The target is the phosphocarrier protein HPr from Mycoplasma.

Target sequence: MKSFSYVIKDKVGVHARPANKLVQALSNYKSKVVIKCGEKEANAKSIINLMSLGLQHNSQVEFIVEGEDEDKVVSELPEYLAKENF

Starting binder: SFEEAIKRVAKAEKEKGGKGISENGIRNIVDFLKDEGAVDEDIDEKILAKALLELYKEMPELAKNANKSEEEQEKLLVRTFKKILEEAKANQ

Folding the sequences together gives this model.
Amino acid sequence: MKSFSYVIKDKVGVHARPANKLVQALSNYKSKVVIKCGEKEANAKSIINLMSLGLQHNSQVEFIVEGEDEDKVVSELPEYLAKENF
Amino acid sequence: SFEEAIKRVAKAEKEKGGKGISENGIRNIVDFLKDEGAVDEDIDEKILAKALLELYKEMPELAKNANKSEEEQEKLLVRTFKKILEEAKANQ
């Protein structure tokens, strides 16, 4: 199990478009990915869970990754998120 | 208005002791449904609120489809909501 912190950059927050892109990007990883914000959490591969969180610009979240490719996810995902202005 | 429906749903879910229900999250769902053509601009706000409340009861089941493509997940959400909305209108 690996984790990293991230601050949401998207000015509108994690609405349908960024949620769609994240689910699409994660479809190639085998690991389970969970996003936590305070007491709330969502399966990052579930578009409806992501949208329901209502994450806003500047929300601090934690990505929790568990699976056989968890090291690859933690090494690649933060750069992807930053590049996409997630 | 859509905002009044969103606030009604947020209030109702908070009163049920629902954790993790955010007004912004409800707005994200409504905006998505509008963009997909599942909600008319002139919809009665009470009907929309009722339909959204029923949708939130189905959310745990919908979330089990995380192994499907993002497109399939979106289509399931839209289809589920349209069915709920038709039932809400019929029971008016």

All structures and effects on binding described here are computed predictions, not laboratory measurements.

The first variant makes the change K19→R in a binder loop, where lysine forms a salt bridge with target E39. It ranks higher and becomes the baseline. Arginine pairs with target E41 instead, while binder N24 trades its contacts for a hydrogen bond to the backbone of target G54. Arginine's reach may help in this pose, though the shifts around it blur the cause.

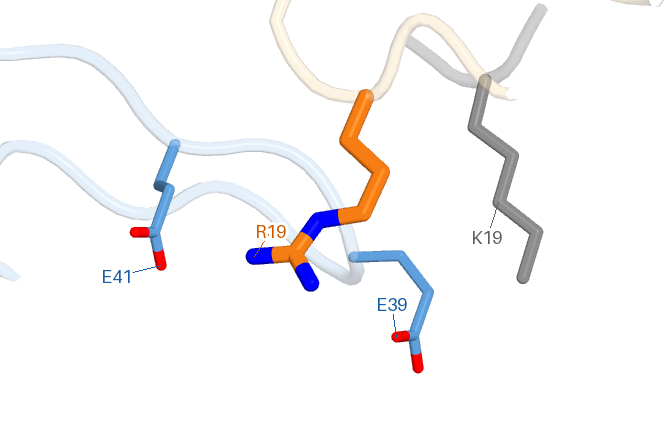
K19→R beside target E39 and E41, with the old side chain gray, the new one orange and target residues blue. Only one of the repeated predictions is pictured each time, with dashes for its possible hydrogen bonds; the text follows the consensus of the predictions, so the two can differ.

Q73→L, in the binder's fourth helix, replaces a glutamine that lies against target I47 and hydrogen-bonds to the backbone of K45 and I47. The change is predicted to be very damaging. No reliable bound arrangement emerges, probably because leucine's side chain cannot make those bonds.

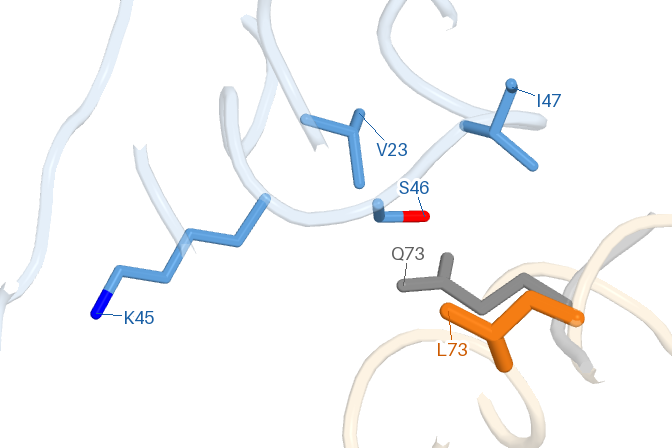
Q73→L overlaid on the baseline pose, with target V23, K45, S46 and I47.

On the same helix, E70→V removes a glutamate that touches target N20, V23 and Q24 and hydrogen-bonds to Q24. This variant is a better predicted binder and takes over as the baseline. Valine loses the bond but keeps all three neighbors and adds target I47, suggesting that a compact nonpolar group suits the patch around V23 and I47.

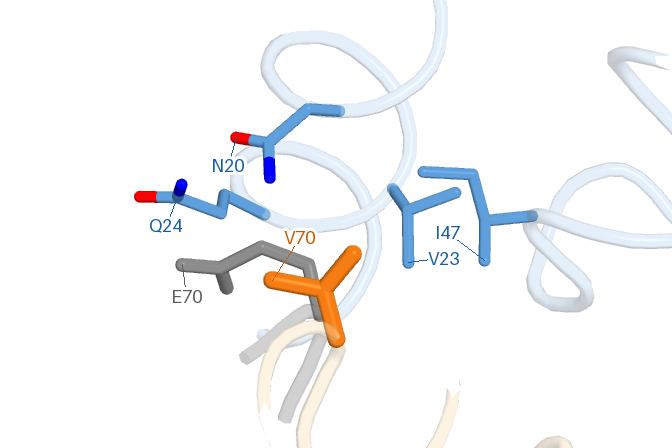
E70→V with target N20, V23, Q24 and I47.

G25→D adds a side chain in the second helix, where glycine only grazes target M51, S52 and G54. It ranks far lower. Aspartate forms a salt bridge with target K40 and a hydrogen bond to the G54 backbone, but binder N24 loses its hold on target G54 and Q56. The extra bulk may disturb a close fit.

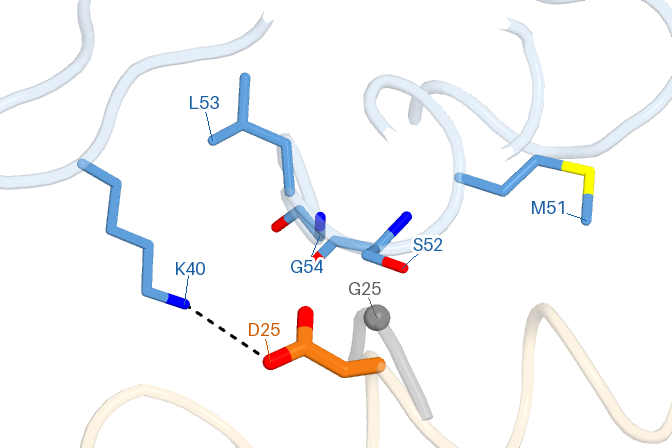
G25→D with target K40 and M51 through G54.

E74→D shortens a binder side chain that hydrogen-bonds to target N20 and rests against I47. This is predicted to destabilize the complex greatly. The bond survives, but both this residue and binder V70 lose touch with target I47. Since the charge is unchanged, glutamate's length seems to be what matters.

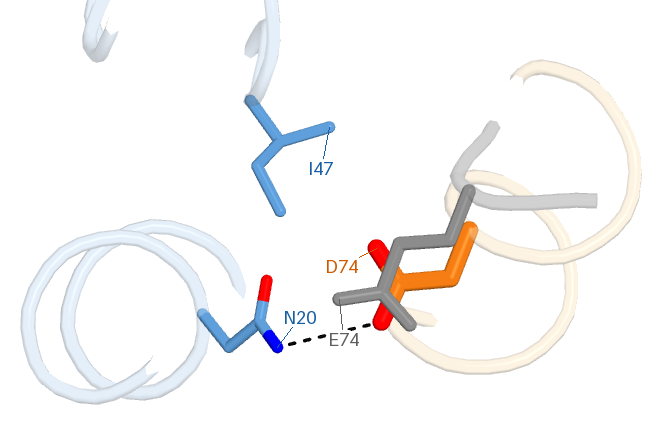
E74→D with target N20 and I47.

In the loop, S22→V removes a hydroxyl that bonds to the backbone of target L53. The change is predicted to be tolerated, without gain, so serine stays. Valine finds no lasting contact, which implies that the bond contributes little.

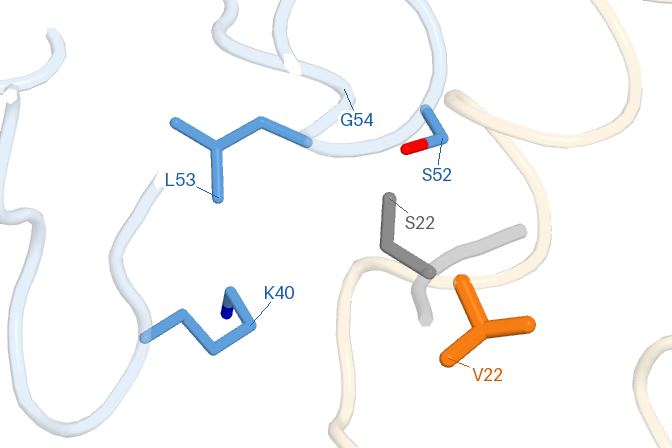
S22→V with target K40, S52, L53 and G54.

F32→I replaces an aromatic ring on the second helix that sits against target A16 and M51. The result is a much poorer predicted binder, which cannot be placed on the target with confidence. The shorter, branched isoleucine probably fails to cover this nonpolar surface.

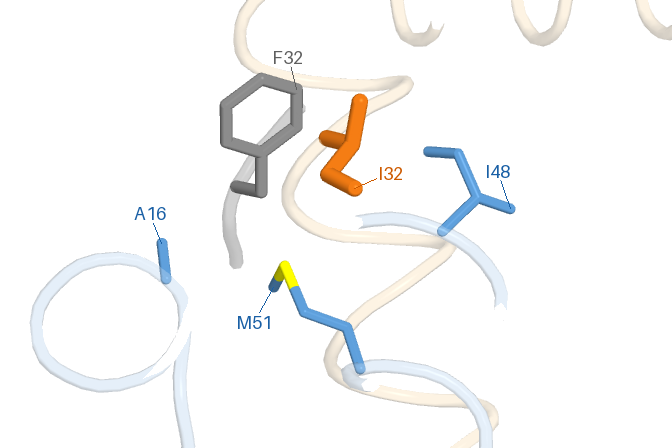
F32→I with target A16, I48 and M51.

One helical turn away, I29→Y alters another contact with target M51. The variant ranks far below the baseline. Tyrosine keeps M51, reaches target S52 and hydrogen-bonds to the I48 backbone, so the contacts do not explain the drop. Crowding by the large ring is one possibility.

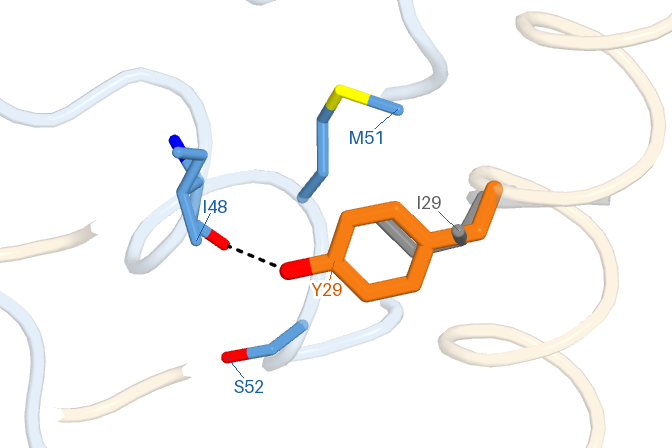
I29→Y with target I48, M51 and S52.

G25→Q puts a neutral side chain on the glycine that skims target M51, S52 and G54. It is predicted to be severely damaging. Glutamine touches target S52 and bonds to its backbone, yet binder N24 again comes away from target G54 and Q56. With charged and neutral replacements behaving alike, lack of room is the likelier problem.

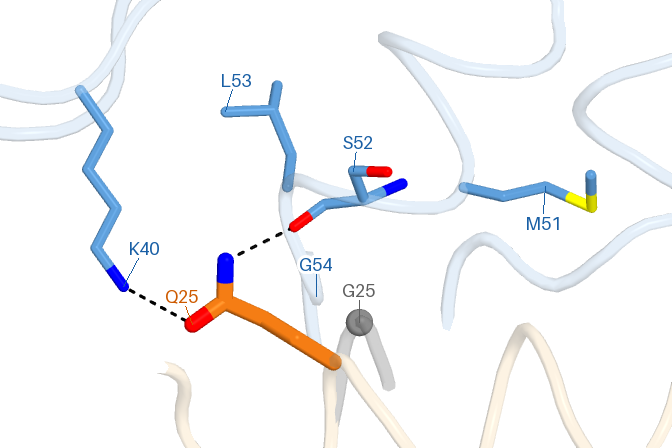
G25→Q with target K40 and M51 through G54.

In the third helix, M59→A trims a methionine that leans on target I48. The change is predicted to stabilize the complex and joins the baseline. Alanine hardly reaches I48, and binder L77 loosens there too. Meanwhile, binder R19 and G20 gain backbone-to-backbone hydrogen bonds with target E41 and L53, respectively, and binder S22 meets target K40. Removing bulk may let the loop settle more closely.

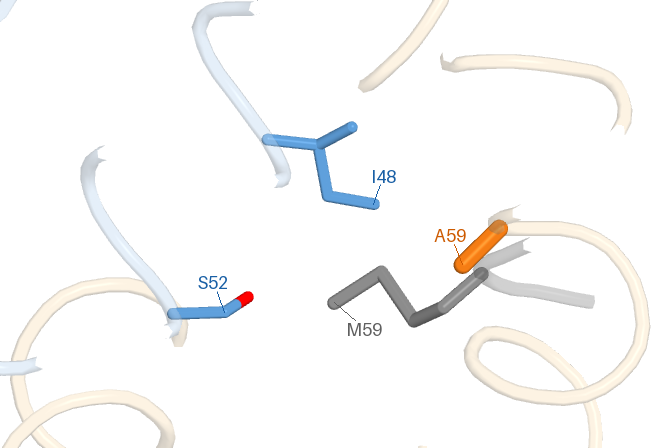
M59→A with target I48 and S52.

Q73→F puts a ring in place of the glutamine bonded to the backbone of target K45 and I47. It ranks much lower, and no dependable pose results. Two different hydrophobic replacements now point to a need for glutamine's polar amide.

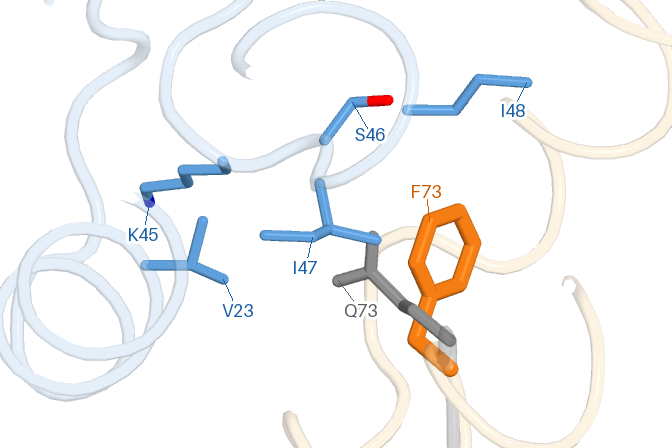
Q73→F overlaid on the baseline pose, with target V23 and K45 through I48.

R19→K restores lysine at a position that now holds target E41 backbone to backbone. The ranking is essentially unchanged, and arginine is retained. Lysine makes the same bond, so arginine's earlier advantage apparently depends on how the loop sits.

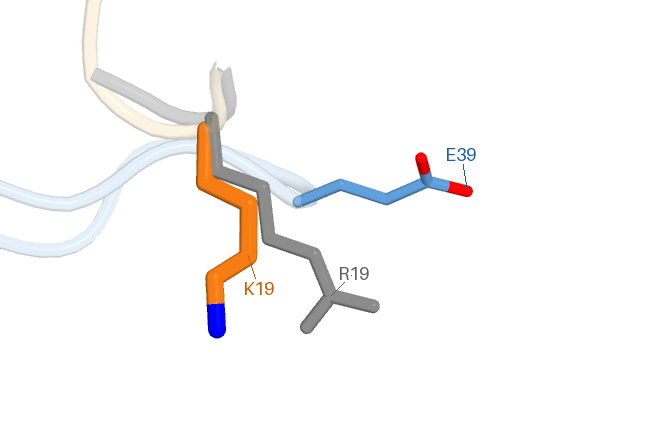
R19→K with target E39.

L77→F enlarges a fourth-helix residue that only brushes target I48 and M51. This variant is a poorer predicted binder. Phenylalanine presses against I48, while binder S22 loses target K40. This partly reverses the effects of M59→A, hinting that extra bulk near target I48 unsettles the loop.

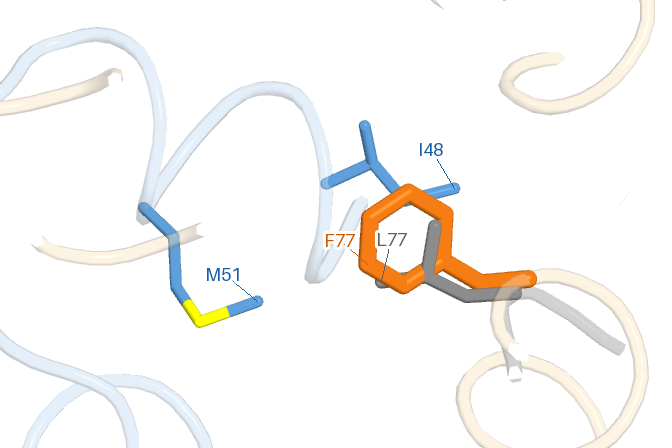
L77→F with target I48 and M51.

A66→Y swaps a loop alanine lying against target K45 and S46 for a large ring. The predicted effect is neutral, and alanine stays. Tyrosine touches the same pair, while binder R19 loses its bond to target E41. There seems to be room here, but no reward for filling it.

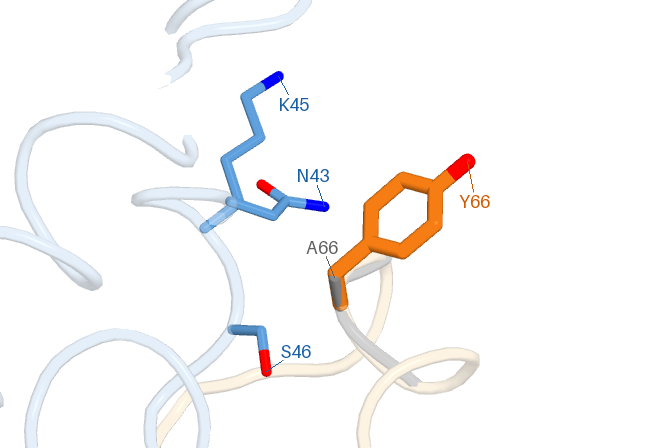
A66→Y with target N43, K45 and S46.

N28→I replaces a second-helix asparagine that contacts target H15 and M51 and hydrogen-bonds to the backbone of V14 and M51. It ranks about level with the baseline and is not kept. Isoleucine gives up the bonds but preserves the packing, and binder L77 regains target I48. Nonpolar contact may offset the loss.

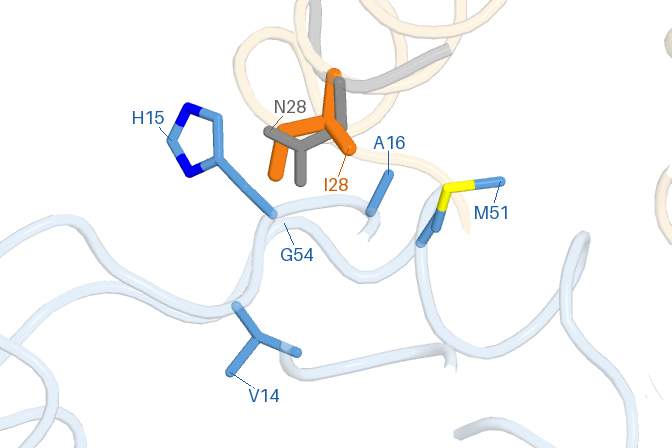
N28→I with target V14, H15, A16, M51 and G54.

Further along that helix, D35→E lengthens a residue with no consistent target partner. Predicted binding is about the same, so aspartate remains. Glutamate finds no partner either, as expected of a position outside the interface.

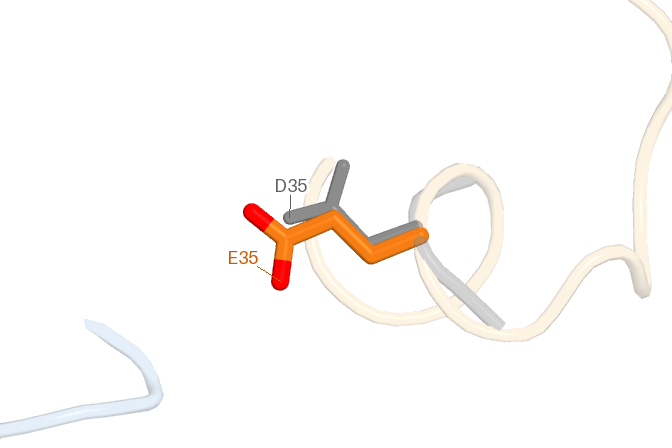
D35→E, with no target residue near enough to draw.

I21→A shrinks a loop residue in faint contact with target K40 and S52. The variant ranks neither clearly higher nor lower and is set aside. Alanine's backbone bonds to target K40 while binder G20 loses its bond to target L53, plausibly an even trade.

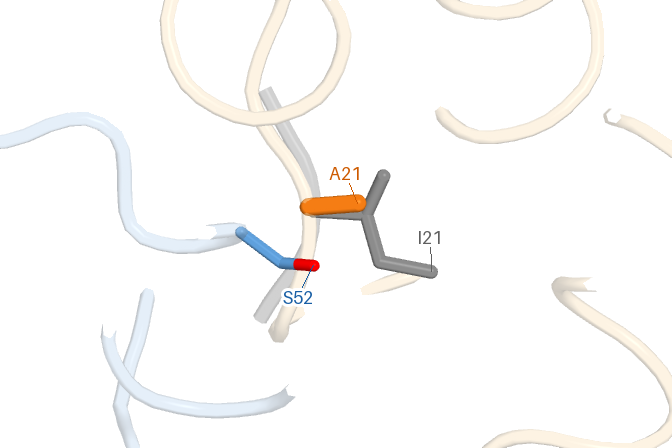
I21→A with target S52.

The best design overall carries K19→R + E70→V + M59→A. It ranks far higher than the start, and its interface is predicted with confidence.

Final binder: SFEEAIKRVAKAEKEKGGRGISENGIRNIVDFLKDEGAVDEDIDEKILAKALLELYKEAPELAKNANKSVEEQEKLLVRTFKKILEEAKANQ

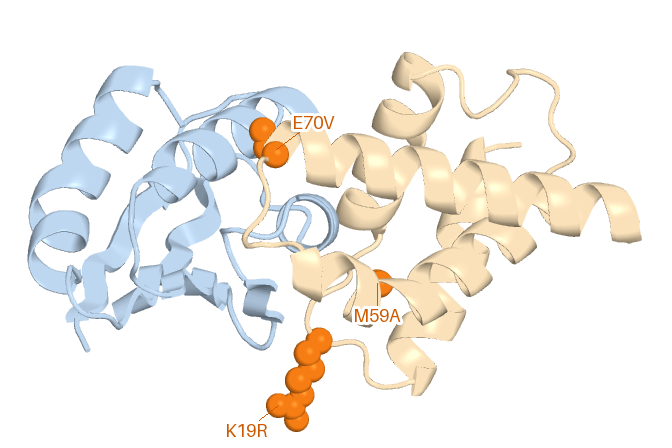
The final complex, with the target pale blue, the binder pale orange and side chains that differ from the start as orange spheres.

Against HPr, the predictions favor a binder that covers the nonpolar surface around target I47, I48 and M51 while hydrogen-bonding to the nearby backbone. Around target I47, that means a compact valine at binder position 70, glutamine's amide at 73 and glutamate's full reach at 74. Around target M51, it means an aromatic ring at binder position 32, a moderately sized aliphatic residue at 29 and glycine at 25. Near target I48, which binder L62 covers, the predictions prefer alanine to methionine at 59 and leucine to phenylalanine at 77.

The binder loop from 19 to 22 attaches largely through its backbone, and single changes at 21, 22, 28, 35 and 66 matter little, as does lysine versus arginine at 19 in the final setting. The changes to avoid are hydrophobic replacements at 73, smaller side chains at 32 or 74, and added bulk at 25, 29 or 77, even where it brings new contacts.